# Minibinder variants against a COG1058 family enzyme

The target is ADP-ribose pyrophosphatase of COG1058 family / nicotinamide-nucleotide amidase, from Spirochaetota.

Target sequence: MAIAESCTGGRVLAQLTAVPGSSAVLWGGVVSYSNESKVTLLGVETDLIGKNGAVSPEVAIAMARGIQRRSKTDWAVAVTGIAGPSGGSIEKPVGTIWVGCCDSSGNNSVRLQHFDGDRSLVQKWATEETLKVLLEMVDNA

Starting binder: QHISKMFARDFLIFLRIRKLAREGELDEAERRGEALERELAGERNPDRRRFGDLTRALLEEIRQ

Predicted starting complex, target first:
């Protein structure tokens, strides 16, 4: 499995690596925090970010696909969102989280969540949701 | 290294159980841990047996 993070800052990878035996399941991942890093590290198209914003279903899928292609793993998950306290809008308030996932067979999906909390709580809950999406994808495959 | 679906699933389930325990959700952690332990009972694959052993150790810690 492979992980692409943004607002979670490496928290998903940290939870995965804290379990003994993680090297047998985890390829690794990236923290693509800036828009430029999403382009450089994951191959997310600049126009896609410009049109949809970094916190969007389109960019979440592109991040997941980007890390999947680079890792050649069976499963990939990506998370992008607005942890706050600033950076939200009416349409995308603070706490908006998109989790994208895909597999090596070309299947993909996205999930939207809204978490009402401070920066630390949003980051924690976004991490937990990302792991939940990953488990559901693996369990249903 | 290529990963079987079953081994990846066991890993992610164990991760959830451990997280529940650390957050003080001990009844839920114990319930899910007992379910995983039962599923892995008699498992001969050493990678899957590892999560059976880890789950049993975690359950013993919760029950103290």
């Amino acid at each position: 499995m492979a992980i692409a993070e943004s607002c979670t800052g490496g928290r998903v990878l940290a939870q995965l690596t804290a379990v003994p035996g993680s090297s047998a399941v985890l390829w690794g991942g990236v923290v693509s925090y800036s828009n430029e890093s999403k382009v450089t590290l994951l191959g997310v198209e600049t126009d896609l970010i410009g049109k949809n914003g970094a916190v969007s279903p389109e960019v979440a899928i592109a991040m997941a696909r980007g890390i999947q292609r680079r890792s050649k793993t069976d499963w990939a998950v990506a998370v992008t969102g607005i942890a706050g306290p600033s950076g939200g809008s009416i349409e995308k308030p603070v706490g908006t989280i998109w989790v994208g996932c895909c597999d090596s067979s070309g299947n993909n999906s996205v999930r939207l969540q809204h978490f009402d909390g401070d920066r630390s709580l949003v980051q924690k809950w976004a991490t937990e949701e990302t792991l939940k999406v990953l488990l559901e994808m693996v369990d249903n495959a | 290294q290529h990963i079987s679906k079953m081994f990846a699933r066991d890993f992610l389930i164990f991760l959830r159980i451990r997280k529940l325990a650390r957050e003080g959700e001990l009844d839920e952690a114990e319930r899910r841990g007992e379910a995983l332990e039962r599923e892995l009972a008699g498992e001969r694959n050493p990678d899957r047996r590892r999560f059976g052993d880890l789950t049993r150790a975690l359950l013993e810690e919760i029950r103290q």

All structures and binding outcomes here are computational estimates, and none has been measured.

## Step 1: A8W/F11M/R18L

Checked in silico, A8W/F11M/R18L looks like a large downgrade. In the starting binder, A8 rests against target W75, F11 sits among target L16, V19, S22 and V25, and R18 hydrogen-bonds to the backbone of target A18. The variant has no reliable docked structure, so its contacts cannot show which mutation is responsible. The starting binder remains the current lead.

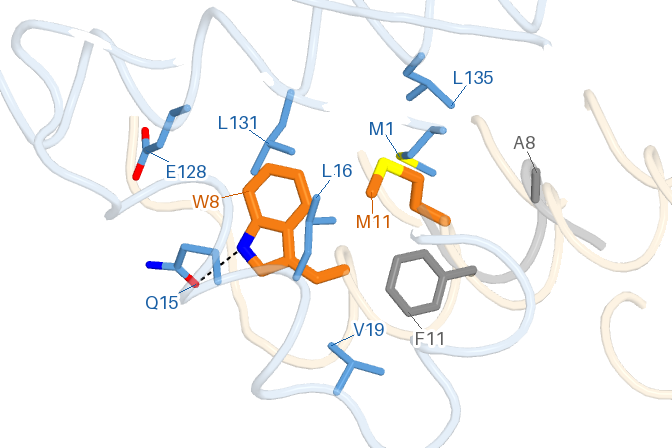
F11M and A8W near target M1, L16, V19 and L135, with old side chains gray, new ones orange and target residues blue. Throughout, dashed lines are the polar contacts of just the one model drawn; only those that persist from model to model count as bonds in the text.

## Step 2: L12W/R16E

Relative to the current lead, L12W/R16E is predicted to make a far poorer binder. Binder L12 fills a hydrophobic patch of target M1, L134, L135 and V138, while binder R16 only grazes target L135. Tryptophan may be too bulky for that patch, but the variant cannot be placed with enough certainty to tell. Neither mutation is kept.

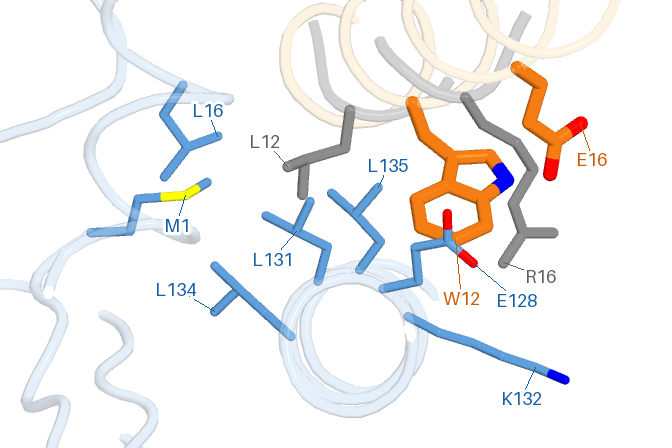
L12W and R16E beside target M1, E128, L134 and L135.

## Step 3: K5F/A8M/F11Q

With K5F/A8M/F11Q, predicted binding falls far below that of the current lead. Binder K5 ordinarily lies against target W75 and hydrogen-bonds to the backbone of target A141. Again no dependable complex emerges. A polar glutamine plausibly suits the nonpolar surroundings of binder F11 poorly, though the other two mutations may contribute. All three are dropped.

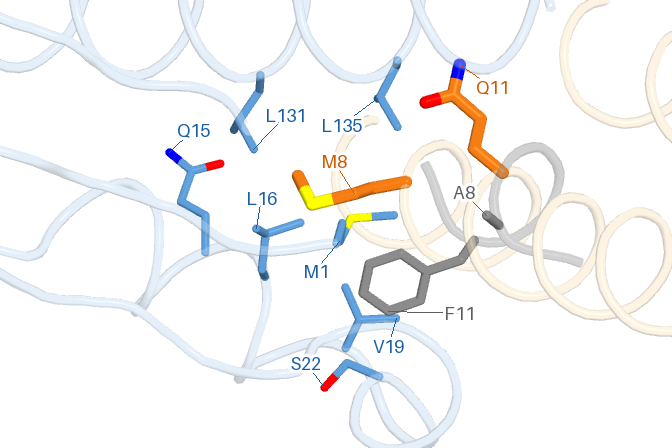
F11Q and A8M with target M1, L16, V19 and S22.

## Step 4: S4R/L15S

For this binder, S4R/L15S is predicted to help binding greatly. Binder S4 has no stable partner, whereas R4 forms a salt bridge with target D74. Binder S15 trades leucine's packing against target Q15, V19 and L131 for a hydrogen bond to Q15.

Elsewhere, binder F11 reaches target M1, binder R16 pairs with target E128, and binder L54 on the third helix meets target P20, while some packing by binder I3, L12 and K19 is lost. The smaller serine may let the first helix settle differently, although the two mutations share the credit. This variant becomes the current lead.

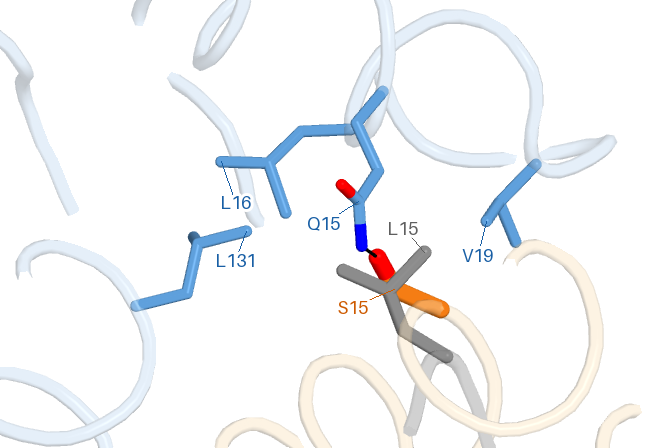
L15S facing target Q15, L16, V19 and L131.

## Step 5: I13F/S15V/E23W

Taken together, I13F/S15V/E23W appears to disfavor modelled binding. Binder F13 keeps the contact with target L135, and binder W23 lies against target K124 and W125. Binder V15 swaps the hydrogen bond for packing with target Q15, L16, V19 and L131, while binder L54 leaves target P20. The added packing apparently fails to repay what is lost, and the lead stays.

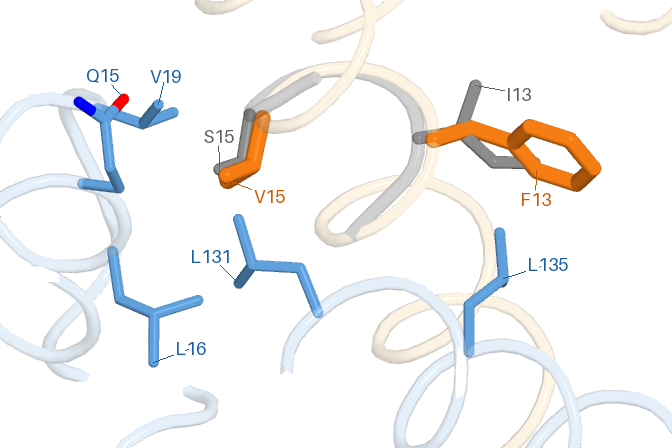
S15V and I13F with target Q15, V19, L131 and L135.

## Step 6: I13V/R16A/R18A

The computed consequence of I13V/R16A/R18A for complex formation is essentially no difference. Binder V13 still touches target L135. The alanines remove binder R16's salt bridge to target E128 and binder R18's contact with target A18. Binder K19 now pairs with target E128, which may compensate. The mutations are not carried forward.

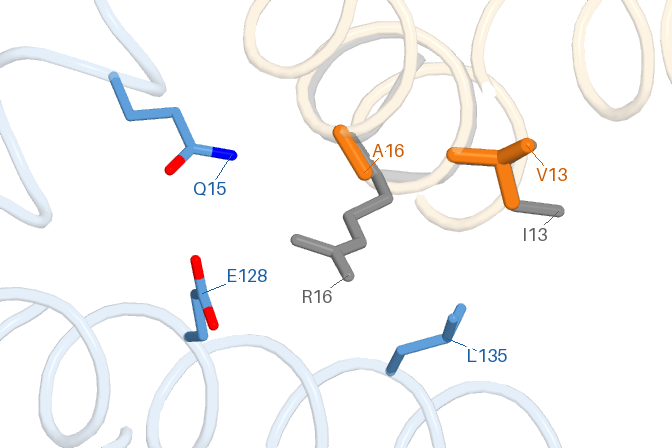
I13V and R16A near target Q15, E128 and L135.

## Step 7: R4K/K5V/A8G

In silico, R4K/K5V/A8G looks like a major downgrade. Binder K4 preserves the salt bridge to target D74, but binder V5 loses lysine's hydrogen bonds to the backbone of target D139 and A141. Binder G8 gives up the contact with target W75. Glycine also tends to destabilize helices, which makes it a plausible cause. The lead is unchanged.

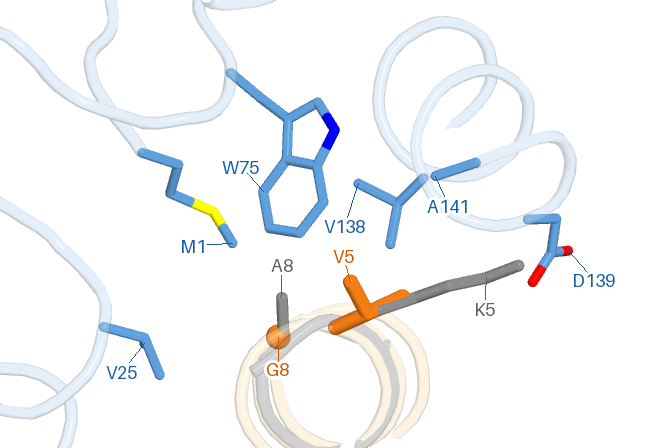
K5V and A8G beside target W75, V138, D139 and A141.

## Step 8: K5V/S15T

Against the current lead, K5V/S15T gives a roughly equivalent predicted binder. Binder V5 again loses the backbone hydrogen bonds while staying against target W75 and A141. Binder T15 exchanges serine's hydrogen bond for packing with target Q15, L16 and L131. These hydrogen bonds therefore seem replaceable, and K5V alone is unlikely to explain step 7. The lead keeps K5 and S15.

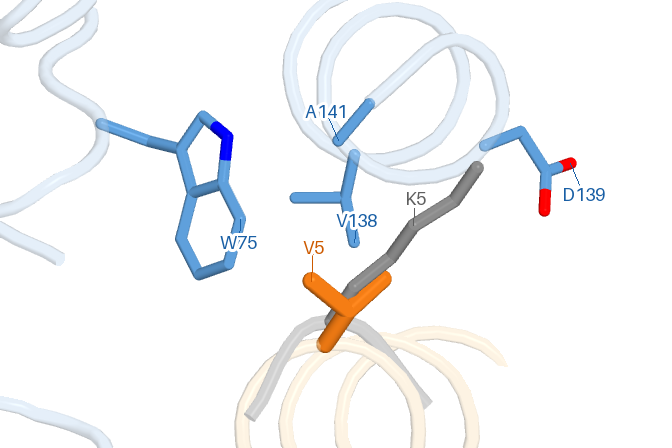
K5V with target W75, V138, D139 and A141.

## Step 9: F7V/R18L/K19Q

With F7V/R18L/K19Q, the binder is expected to rank above the current lead. Binder V7 gives up most of phenylalanine's contact with target A24 and V25. Binder L18 covers target V19 as well as A18, and binder Q19 stays against target Q15.

Binder E23 also gains a salt bridge to target K124, and binder R50 a hydrogen bond to the backbone of target P20. Better seating around this target loop may explain the gain, though no mutation is isolated. All three enter the new lead.

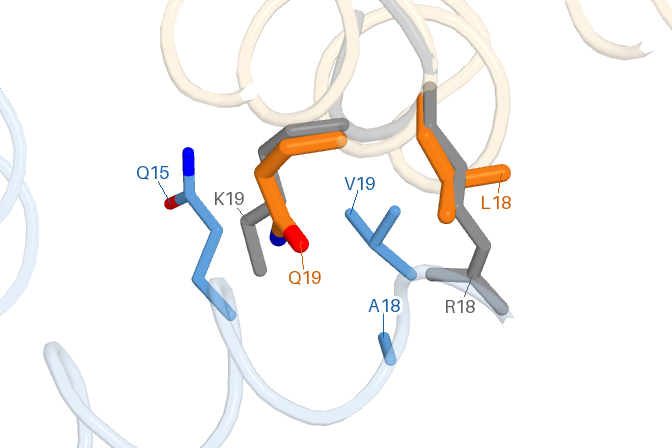
R18L and K19Q against target Q15, A18 and V19.

## Step 10: R4E/R9G/L12M

R4E/R9G/L12M is predicted to hinder binding severely. Binder E4 puts a negative charge beside target D74, and binder G9 removes the salt bridge to target D139. Binder M12 retains target L135 but loses target M1 and L134. Two salt bridges and part of the hydrophobic center disappear together, so any could matter. The variant is set aside.

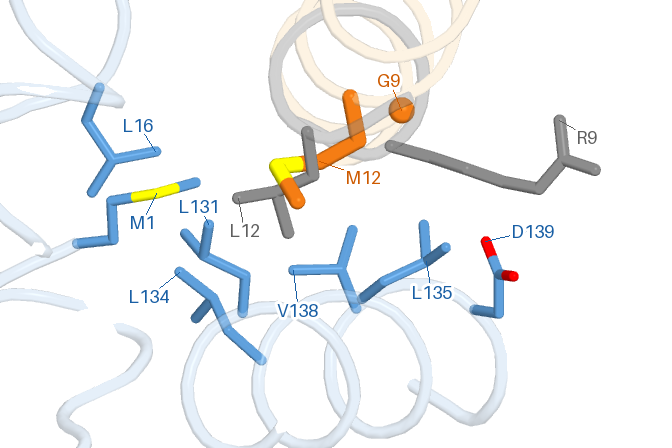
L12M and R9G near target M1, L134, L135 and D139.

## Step 11: R16E/Q19R/E23D

As a set, R16E/Q19R/E23D appears binding-neutral in the model. Binder E16 loses the salt bridge to target E128 and hydrogen-bonds to target Q15. Binder R19 takes over that bridge, while binder D23 still pairs with target K124. As in step 6, target E128 seems to accept a partner from either helical turn. The lead stands.

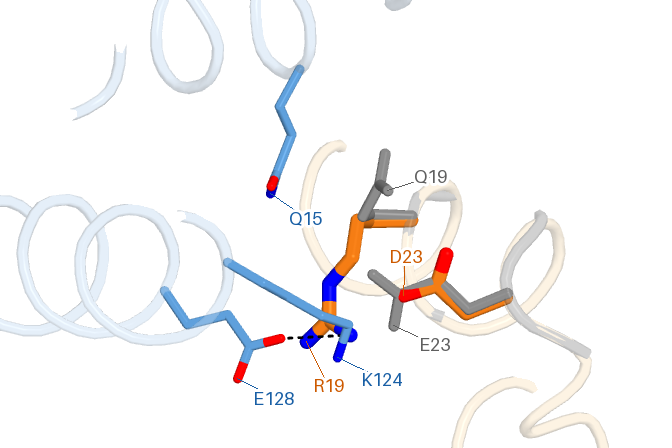
Q19R and E23D with target Q15, K124 and E128.

## Step 12: R4L/L54V

For complex formation, R4L/L54V brings a predicted loss. Binder L4 cannot form a salt bridge and only brushes target D74 and W75. The shorter binder V54 no longer reaches target P20. Each mutation removes a peripheral contact, and their costs cannot be separated. Neither is kept.

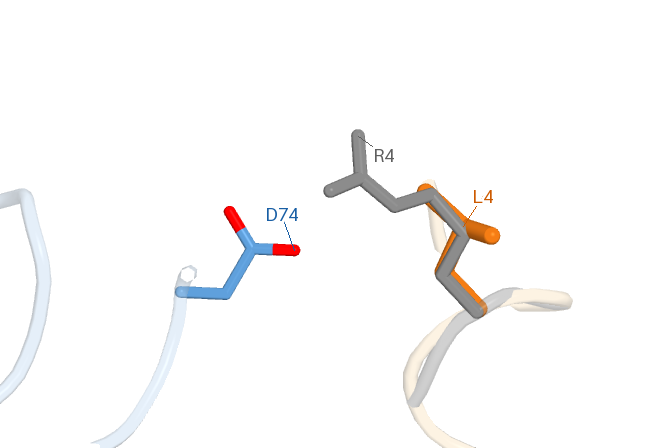
R4L next to target D74.

## Step 13: A8I/F11W

Checked computationally, A8I/F11W looks like a downgrade. Binder I8 adds contacts with target V25 and V138. Binder W11 keeps phenylalanine's neighbors and adds hydrogen bonds to target S22 and the backbone of target L16. Only binder K5's hydrogen bond to target D139 is lost, so the contacts do not readily explain the result. Crowding is one possibility. The lead keeps A8 and F11.

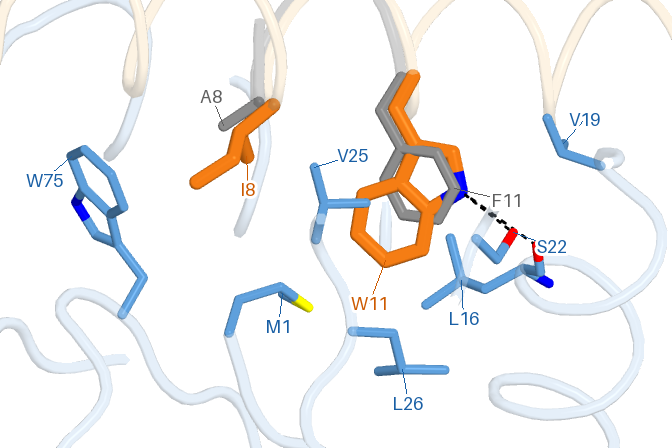
F11W and A8I among target L16, S22, V25 and W75.

## Step 14: S15L/R16K/E23F

Compared with the current lead, S15L/R16K/E23F makes a much poorer predicted binder. Binder L15 contacts target Q15, L16, V19 and L131 but loses the hydrogen bond to Q15. Binder K16 and F23 lose the salt bridges to target E128 and K124, respectively. Together with steps 4 and 5, this suggests that binder position 15 disfavors purely hydrophobic bulk, although the lost charges may also count. The lead is retained.

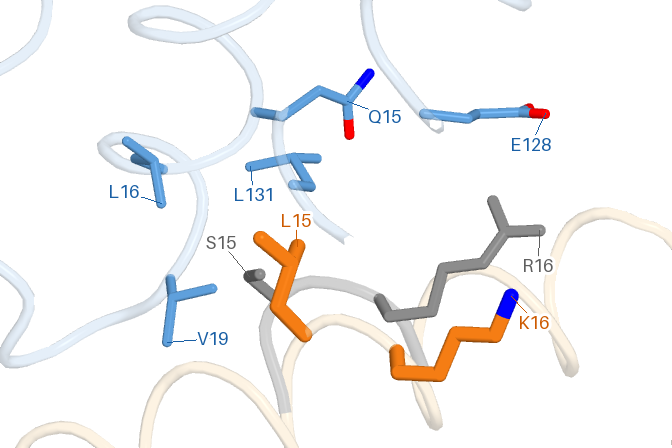
S15L and R16K facing target Q15, V19, E128 and L131.

## Step 15: R4D/E23R

With R4D/E23R, the binder is predicted to rank alongside the current lead. Binder D4 loses the salt bridge to target D74, but binder H2 now hydrogen-bonds to that residue. Binder R23 pairs with target E128 in place of target K124. These new contacts may offset the losses, so a positive charge at binder position 4 is not an absolute requirement. The lead does not change.

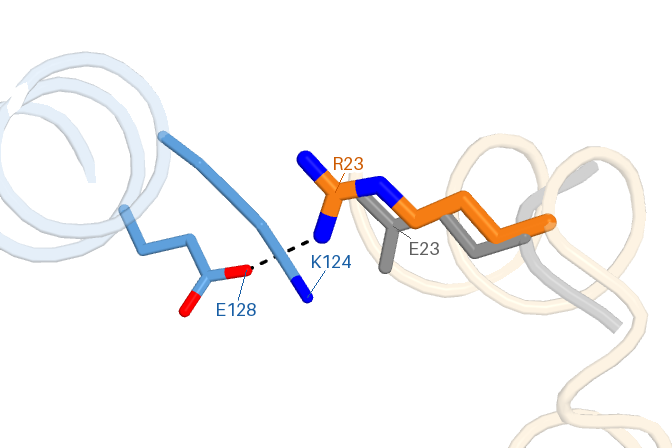
E23R near target K124 and E128.

## Step 16: A8L/L12A/F14H

For this binder, A8L/L12A/F14H strongly hinders computed binding. Binder L8 spreads onto target M1, V25 and V138, and binder H14 keeps the contact with target V19. Binder A12 reaches only target L135, losing target M1 and L134. An underfilled hydrophobic patch is a reasonable inference, possibly compounded by bulk at binder position 8. The mutations are discarded.

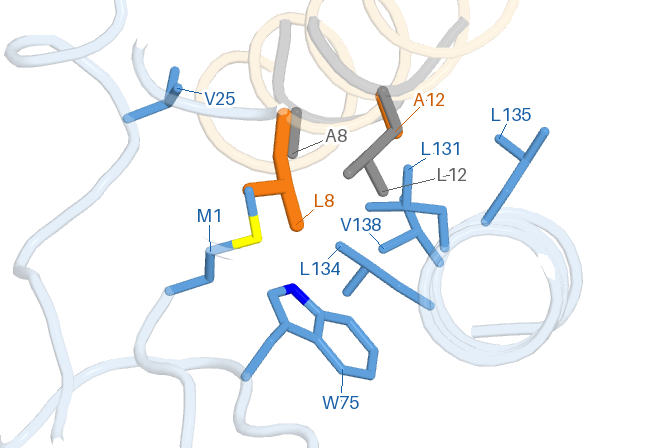
A8L and L12A with target M1, W75, L134 and L135.

## Step 17: R4K/Q19A

Taken as a pair, R4K/Q19A appears neutral for predicted binding. Binder K4 maintains the salt bridge with target D74, and binder A19 still touches target Q15. With R4K tolerated here and K5V in step 8, A8G becomes the likeliest source of the loss in step 7. The lead stays as it is.

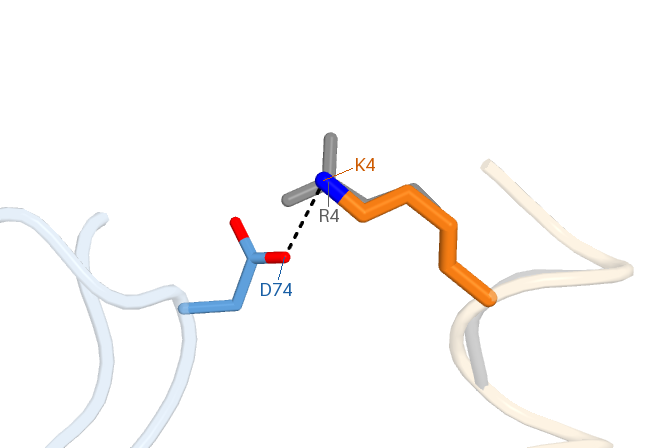
R4K beside target D74.

## Step 18: R4K/L12F/R50K

The modelled effect of R4K/L12F/R50K on complex formation is a large loss. Binder K4 again pairs with target D74. Binder F12 adds contacts with target L16 and L131, but binder K5, F11 and I13 each lose some packing, as though the ring displaces the helix. Binder K50 also loses arginine's hydrogen bond to the backbone of target P20, so L12F cannot take sole blame. The variant is not kept.

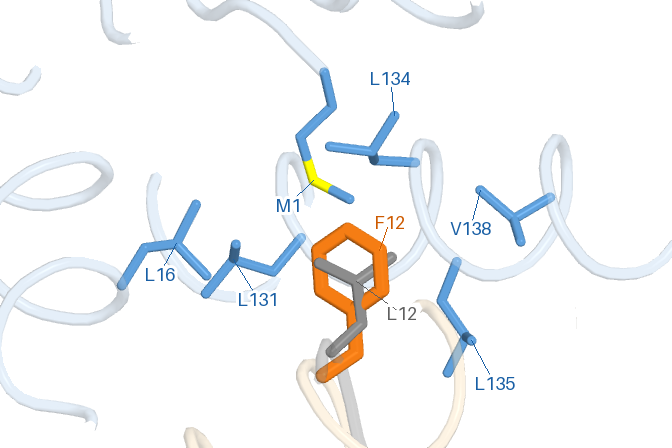
L12F among target M1, L16, L131, L134 and L135.

## The best design

The overall best is the lead from step 9, carrying S4R/F7V/L15S/R18L/K19Q. Its interface is confidently modelled, and its predicted binding is far better than that of the starting binder.

Final sequence: QHIRKMVARDFLIFSRILQLAREGELDEAERRGEALERELAGERNPDRRRFGDLTRALLEEIRQ

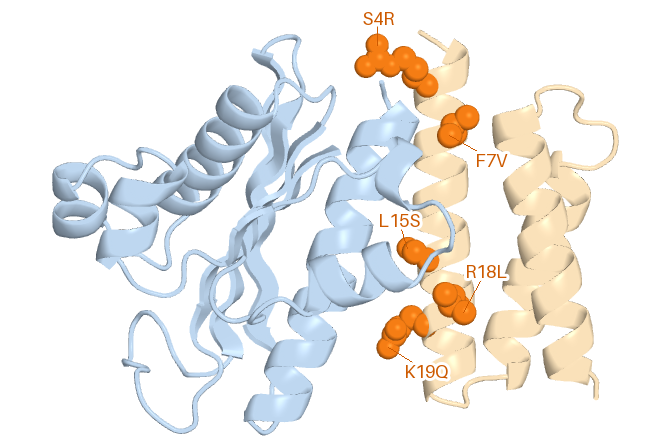
The whole final complex, with the target pale blue, the binder pale orange and side chains that differ from the start as orange spheres.

## What this target wants from a binder

The predictions favor a helix with a closely fitted hydrophobic center: binder A8 against target W75, binder F11 among target M1, L16, V19, S22, V25 and L26, and binder L12 against target M1, L134 and L135. Every variant altering any of these three ranks lower, though always with other mutations present. At binder position 15, facing target Q15, they favor a small polar residue, with serine in the best design and threonine tolerated.

Around this center, the predictions favor arginine or lysine at binder position 4 near target D74, although binder H2 may substitute as its partner. The best design also pairs binder R9 with target D139, lays binder L18 over target A18 and V19, and brings binder R50 and L54 to target P20. Binder positions 16, 19 and 23 tolerate several arrangements, and the neutral variants all leave one of them paired with target E128.

The changes to avoid, by these predictions, are glycine or large side chains at binder position 8, replacement of binder F11 or L12, and valine or leucine at binder position 15, particularly alongside an aromatic residue at position 23. Larger side chains often add contacts in variants that rank lower, so fit appears to matter more than the amount of packing.